Target, a DUF371 domain-containing protein from Ignisphaera: MVIISKEYLEARGHPMIRALHTTTFEITKDSDIGPRGDCIIGVKLDRGVGELDEKFKNILRKDFSIVLIALYTEDNIGDIVIATGSSKLLLSDNRRIVVRKSSFIGPETLAIRANKAARDINREFIKRIQDTSIKIYIELYAIDLEDSINPRLNMLLKLM

Starting binder, 63 residues: MRRRSRRPDWLRRELREIFAERMERVEEIVKDDEELREEAKKLEEILEEIVEKIEEILEEEER

Co-folded model of the target and the binder:
Amino acid sequence: MVIISKEYLEARGHPMIRALHTTTFEITKDSDIGPRGDCIIGVKLDRGVGELDEKFKNILRKDFSIVLIALYTEDNIGDIVIATGSSKLLLSDNRRIVVRKSSFIGPETLAIRANKAARDINREFIKRIQDTSIKIYIELYAIDLEDSINPRLNMLLKLM
Amino acid sequence: MRRRSRRPDWLRRELREIFAERMERVEEIVKDDEELREEAKKLEEILEEIVEKIEEILEEEER
């Protein structure tokens, strides 16, 4: 039995978005992008990871959870990122959301073992959001697979 | 904050493509193990359930 919880967020583009970071991407409440901002793909985020709904966060804190991150613009250019949750997630930072290809976890980390970091995101989308007037829609799906698991299926989920 | 704008059709297609690609990787890994191939079929059913439930969510938001 699959249980899904959804969150909806908004952010804005910025002319200084580079999206060249190879292992992470980040969306932040900040309105500017500093010199270490190669991972940033959105500014003026409305809620950081710690401000997400508790039901949603509870699913993310399960080792057998999948996270889908849909990003798109008003003119329907976008991308999807798939990642995993973890019982070790902190989900406590109130200013930003970070997604990682690695398994490293900080207070800002939404999900780990992602298939895409900033550099991997659709370059048409990245080019489109290099403009402060562009709204970015963010849809997050936390998918709880804990009740669907046996040991062999768990092993196969980890291979995905 | 509720969103009312029309969602792009590519989202569902891209999700299915991601899952299909992931299943190809799993099937390659388990191809010589009959028991794991049967479990891989169960995994594929779970992924289809995920797609179906997401489609239900999207349909409800578009009404």

The site spans target strands bearing V2, I4, K6, L68, Y72, I80, E139 and Y141, and a helical stretch around R152, L153 and L156, ending at M160. The binder meets it with an opening loop and two helices. Nothing here is measured: all structures and outcomes are computed. Substitutions are always in the binder, and each design is compared with the baseline, the best design so far.

## Design 1

What's the binding verdict on R3F+P8D+I50Y?

Prediction: unfavorable, with much weaker binding. In the baseline, loop residues R3 and P8 touch target Y8 and Y72 respectively, while I50 in helix 2 rests against target V2 and I143. Tyrosine may crowd that hydrophobic spot, but the variant cannot be placed reliably, leaving the cause open.

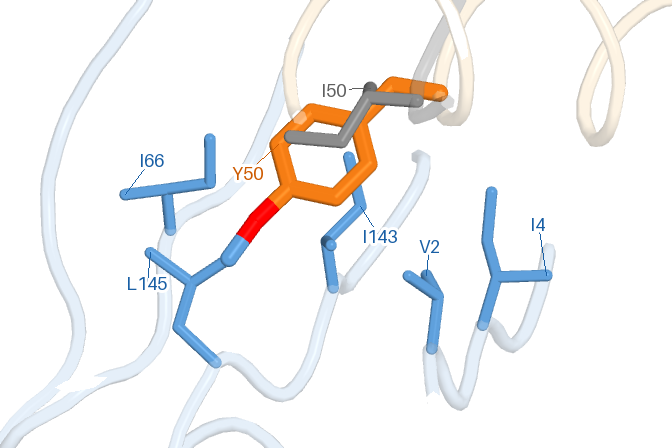
I50Y near target V2, I4 and I143, with the old side chain gray, the new one orange and target residues blue. Each close-up shows one of several predicted models, with close polar atoms joined by dashes; the text goes by what most predictions agree on, which may be fewer bonds.

## Design 2

How does R3K+L11I look for binding?

Prediction: unremarkable, with binding about unchanged. K3 loses arginine's hydrogen bond to target Y8. In helix 1, I11 keeps leucine's contact with target I80 and adds A70, so the changes may offset each other.

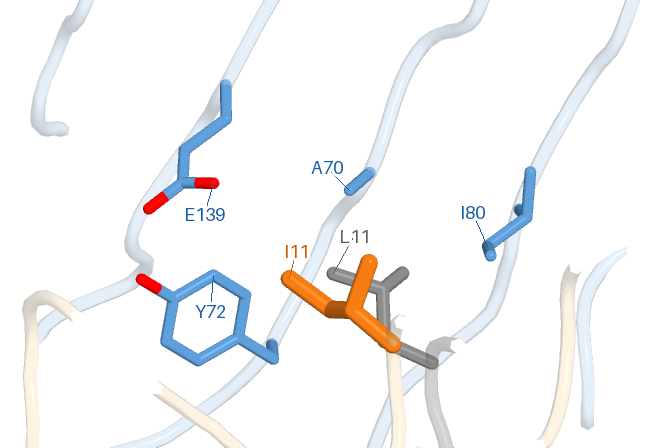
L11I beside target A70, Y72 and I80.

## Design 3

Would L58Q bind less well than the baseline?

Prediction: no, it would bind better. Leucine in helix 2 only grazes target K6, E139 and Y141, whereas glutamine hydrogen-bonds to Y141. An amide seems to suit this polar patch, and L58Q enters the baseline.

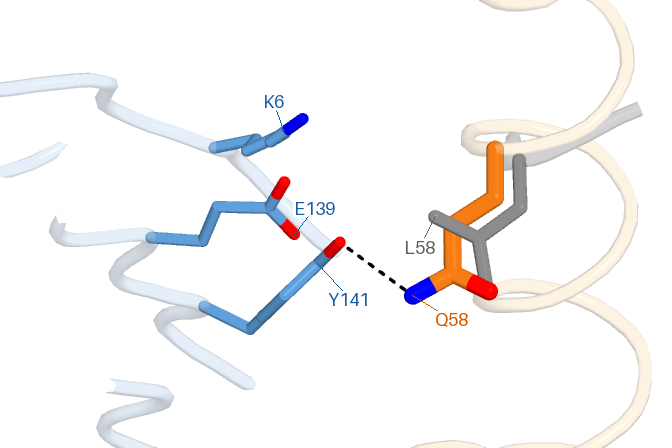
L58Q beside target K6, E139 and Y141.

## Design 4

Is R7G+K53Y+I54K harmful or helpful?

Prediction: very harmful, apparently. Glycine cannot keep R7's salt bridge to target E139, tyrosine replaces a lysine bonded to the target V2 backbone, and lysine puts a charge where I54 meets target Y141. Any could matter, and no dependable complex emerges to separate them.

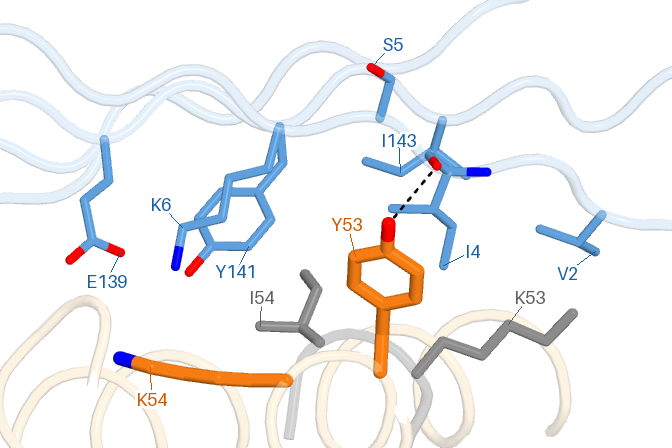
K53Y+I54K near target V2, I4 and Y141.

## Design 5

Is R7G+L36Q+Q58V affinity-enhancing, affinity-reducing or affinity-neutral?

Prediction: affinity-reducing. G7 forfeits the salt bridge to target E139, Q36 loses leucine's packing against target R152 and M155, and V58 cannot hydrogen-bond to target Y141. The cost may be shared among these losses.

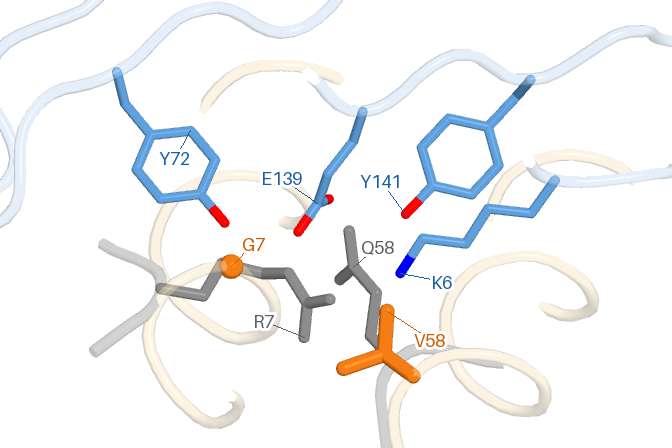
R7G+Q58V near target Y72, E139 and Y141.

## Design 6

What's the verdict on L43M+E49D+I54T?

Prediction: unfavorable, with far weaker binding. All three lie in helix 2. M43 touches target I149 and L153 but gives up L156, L157 and M160. The shorter D49 loses the hydrogen bond to the target V2 backbone. T54 still meets target Y141, though with a smaller, more polar side chain.

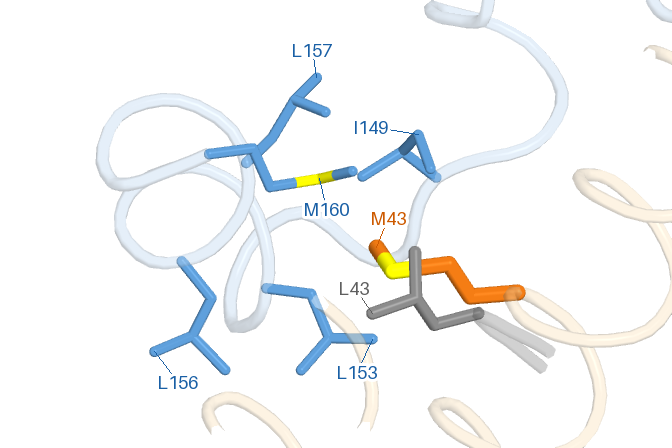
L43M among target I149, L153, L156, L157 and M160.

## Design 7

How does R6N+L47F look?

Prediction: unremarkable, with similar binding. Loop position 6 only brushes the target with either residue. In helix 2, F47 keeps the contact with target M160 and adds L157, but binder L43 loses target L153 and L156, perhaps cancelling the gain.

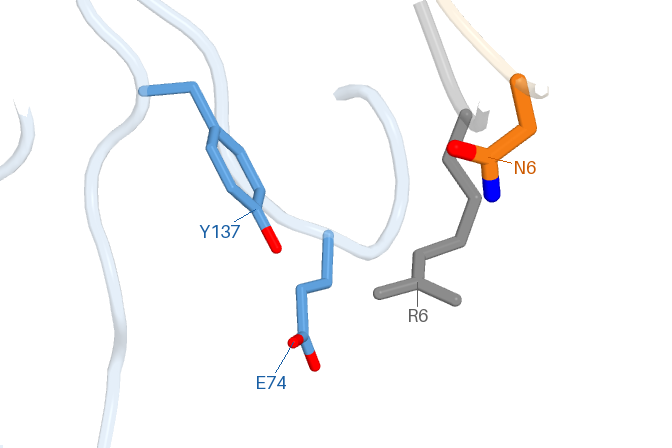
R6N near target E74 and Y137.

## Design 8

Would A40D+E61M bind less well?

Prediction: yes, far less well. Alanine 40 in helix 2 skims target L156, while aspartate brings a charge near hydrophobic L153, probably a poor match. M61 touches target K6 and Y8 but cannot keep glutamate's salt bridge to K6.

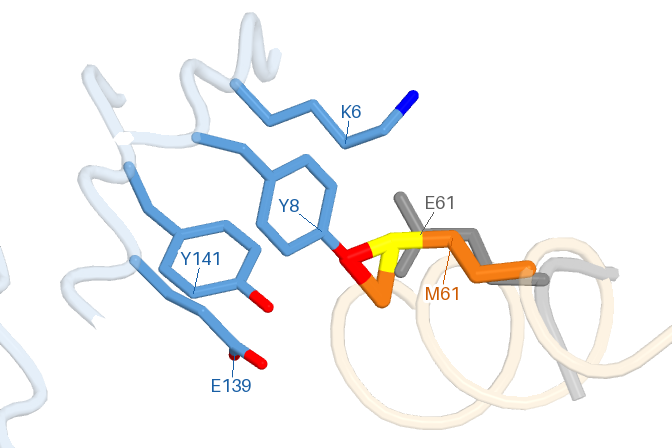
E61M near target K6, Y8 and E139.

## Design 9

Is P8V harmful or helpful?

Prediction: neither, apparently. Valine loses proline's contacts with target Y72 and N76, and binder R7's salt bridge to target E139 also disappears. New helix contacts, including binder V26 with target L159, may compensate. These loop contacts therefore seem dispensable here.

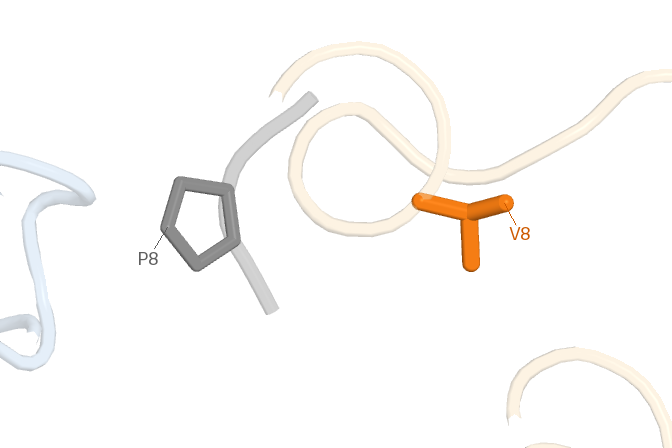
P8V, with the old binder overlaid on the new pose and no target residue near enough to draw.

## Design 10

Does R25I+E49W+E61S enhance affinity, reduce it or leave it alone?

Prediction: affinity-reducing. I25 in helix 1 settles against target M160, which arginine only grazes. However, W49 touches target V2 without glutamate's backbone hydrogen bond, and S61 loses the salt bridge to target K6. The polar losses plausibly outweigh the added packing.

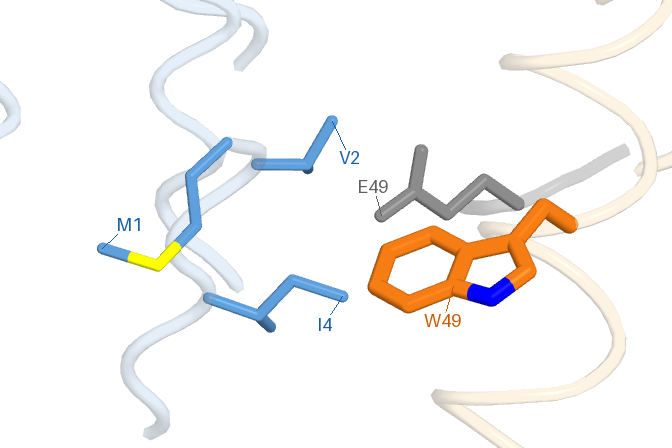
W49 from E49W beside target M1, V2 and I4.

## Design 11

What's the binding verdict on L15M+I29V+I54K?

Prediction: unfavorable, with much weaker binding. In the baseline, helix 1 residues L15 and I29 touch target L68 and L159 respectively. The variant has no trustworthy placement. Since those two substitutions are conservative, suspicion falls on the charge at 54, shared with design 4 but never tested alone.

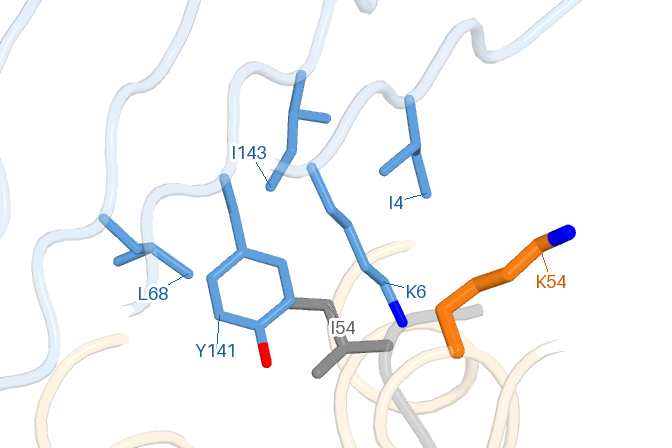
I54K near target I4, K6, Y141 and I143.

## Design 12

How does E39P+E61Q look for binding?

Prediction: poor; binding deteriorates. P39 stays against target R152 but loses the hydrogen bond to N150, and proline may distort helix 2. Q61 hydrogen-bonds to target K6, though without glutamate's charge attraction.

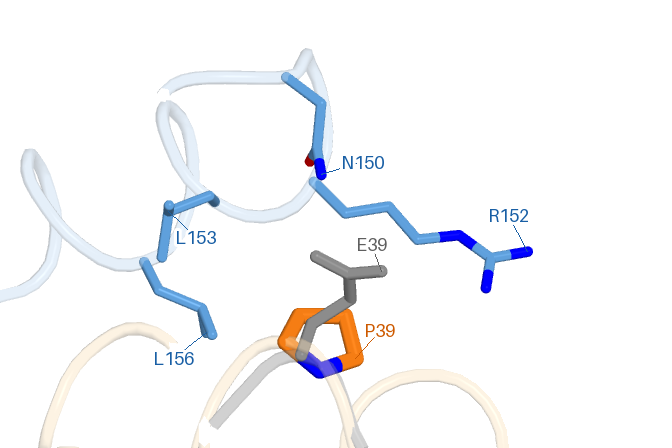
E39P near target N150, R152 and L153.

## Design 13

Would M1P+V26I bind less well than the baseline?

Prediction: no, it would bind better. Position 1 makes no lasting contact either way. In helix 1, valine 26 rests on target L156, whereas isoleucine only skims L156, L159 and M160. The direct contacts do not explain the gain, although binder F19 now reaches target L68 and M160. Both substitutions carry forward.

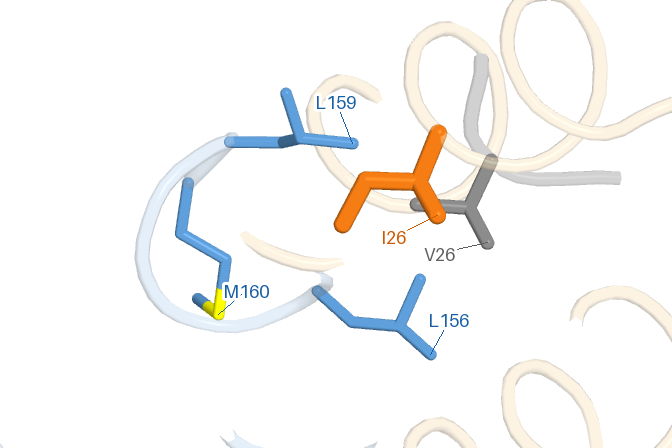
V26I beside target L156, L159 and M160.

## Design 14

Is L11Y+R22Q+L47F harmful or helpful?

Prediction: helpful, apparently. Y11 keeps leucine's contacts with target A70, Y72 and I80 and adds a hydrogen bond to E139. In helix 1, Q22 gives up arginine's bond to the target M160 backbone, while F47 still touches M160. Tyrosine, combining a ring with a hydroxyl, is a plausible contributor, but its effect is not isolated. All three join the baseline.

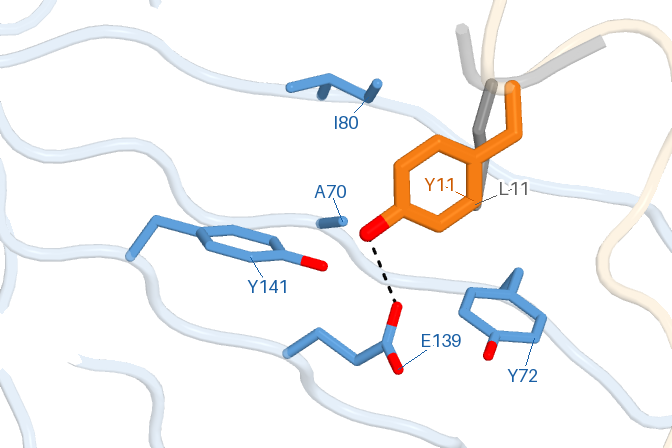
L11Y among target A70, Y72, I80 and E139.

## Design 15

Is P1Y+A40V affinity-enhancing, affinity-reducing or affinity-neutral?

Prediction: roughly affinity-neutral. Proline 1 grazes target Y8, and tyrosine finds no stable partner. V40 sits more firmly against target L156 than alanine does, but binder E35 loses its salt bridge to target R152, possibly an even trade.

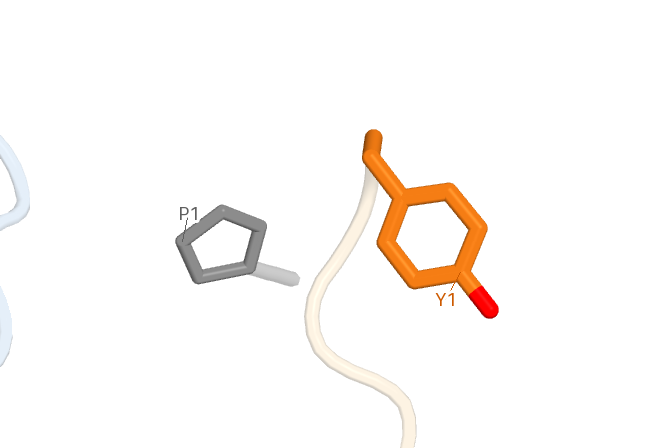
P1Y, with the old binder overlaid on the new pose and no target residue within drawing range.

## Design 16

What's the verdict on R7A+Q22E+I54L?

Prediction: unfavorable, with far weaker binding. A7 loses the salt bridge to target E139, and E22 places a charge against hydrophobic target L157. L54 keeps target Y141 and adds I4, so lost contact there is not the explanation, though side-chain shape could matter.

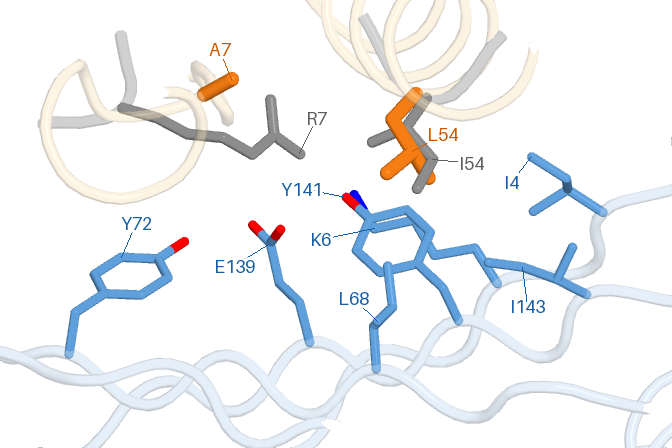
I54L+R7A near target I4, Y72, E139 and Y141.

## What this target wants

The best overall is design 14, carrying M1P+L11Y+R22Q+V26I+L47F+L58Q and predicted to bind far better than the start.

Final binder: PRRRSRRPDWYRRELREIFAEQMERIEEIVKDDEELREEAKKLEEIFEEIVEKIEEIQEEEER

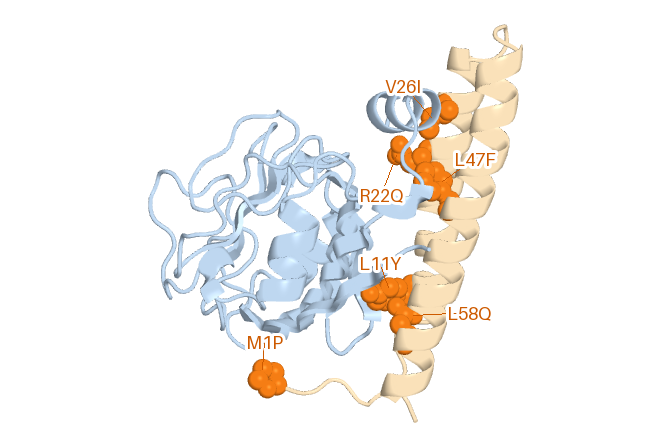
The final complex, with the target pale blue, the binder pale orange and side chains changed from the start as orange spheres.

The predictions favor a hydrophobic face with well-placed polar partners. On the target strands, binder W10, Y11, I18 and F19 cover the region around Y72, I80 and I82, while binder I50, I54 and I57 meet V2, Y141 and I4. Binder I29, L36, L43 and F47 cover the target's helical end.

Glutamine at 58, bonding to target Y141, is the only predicted gain traced to a single substitution. The predictions also favor tyrosine at 11, reaching target E139, and keeping glutamates at 39, 49 and 61 for target N150, the V2 backbone and K6, though this evidence comes from combined changes.

Every design replacing binder I54, E61, E49 or R7 is predicted to bind worse, always with other substitutions present, and design 9 suggests R7's salt bridge is not essential. Charges against hydrophobic patches and proline within helix 2 also look best avoided. Loop positions 1, 6 and 8 appear more tolerant.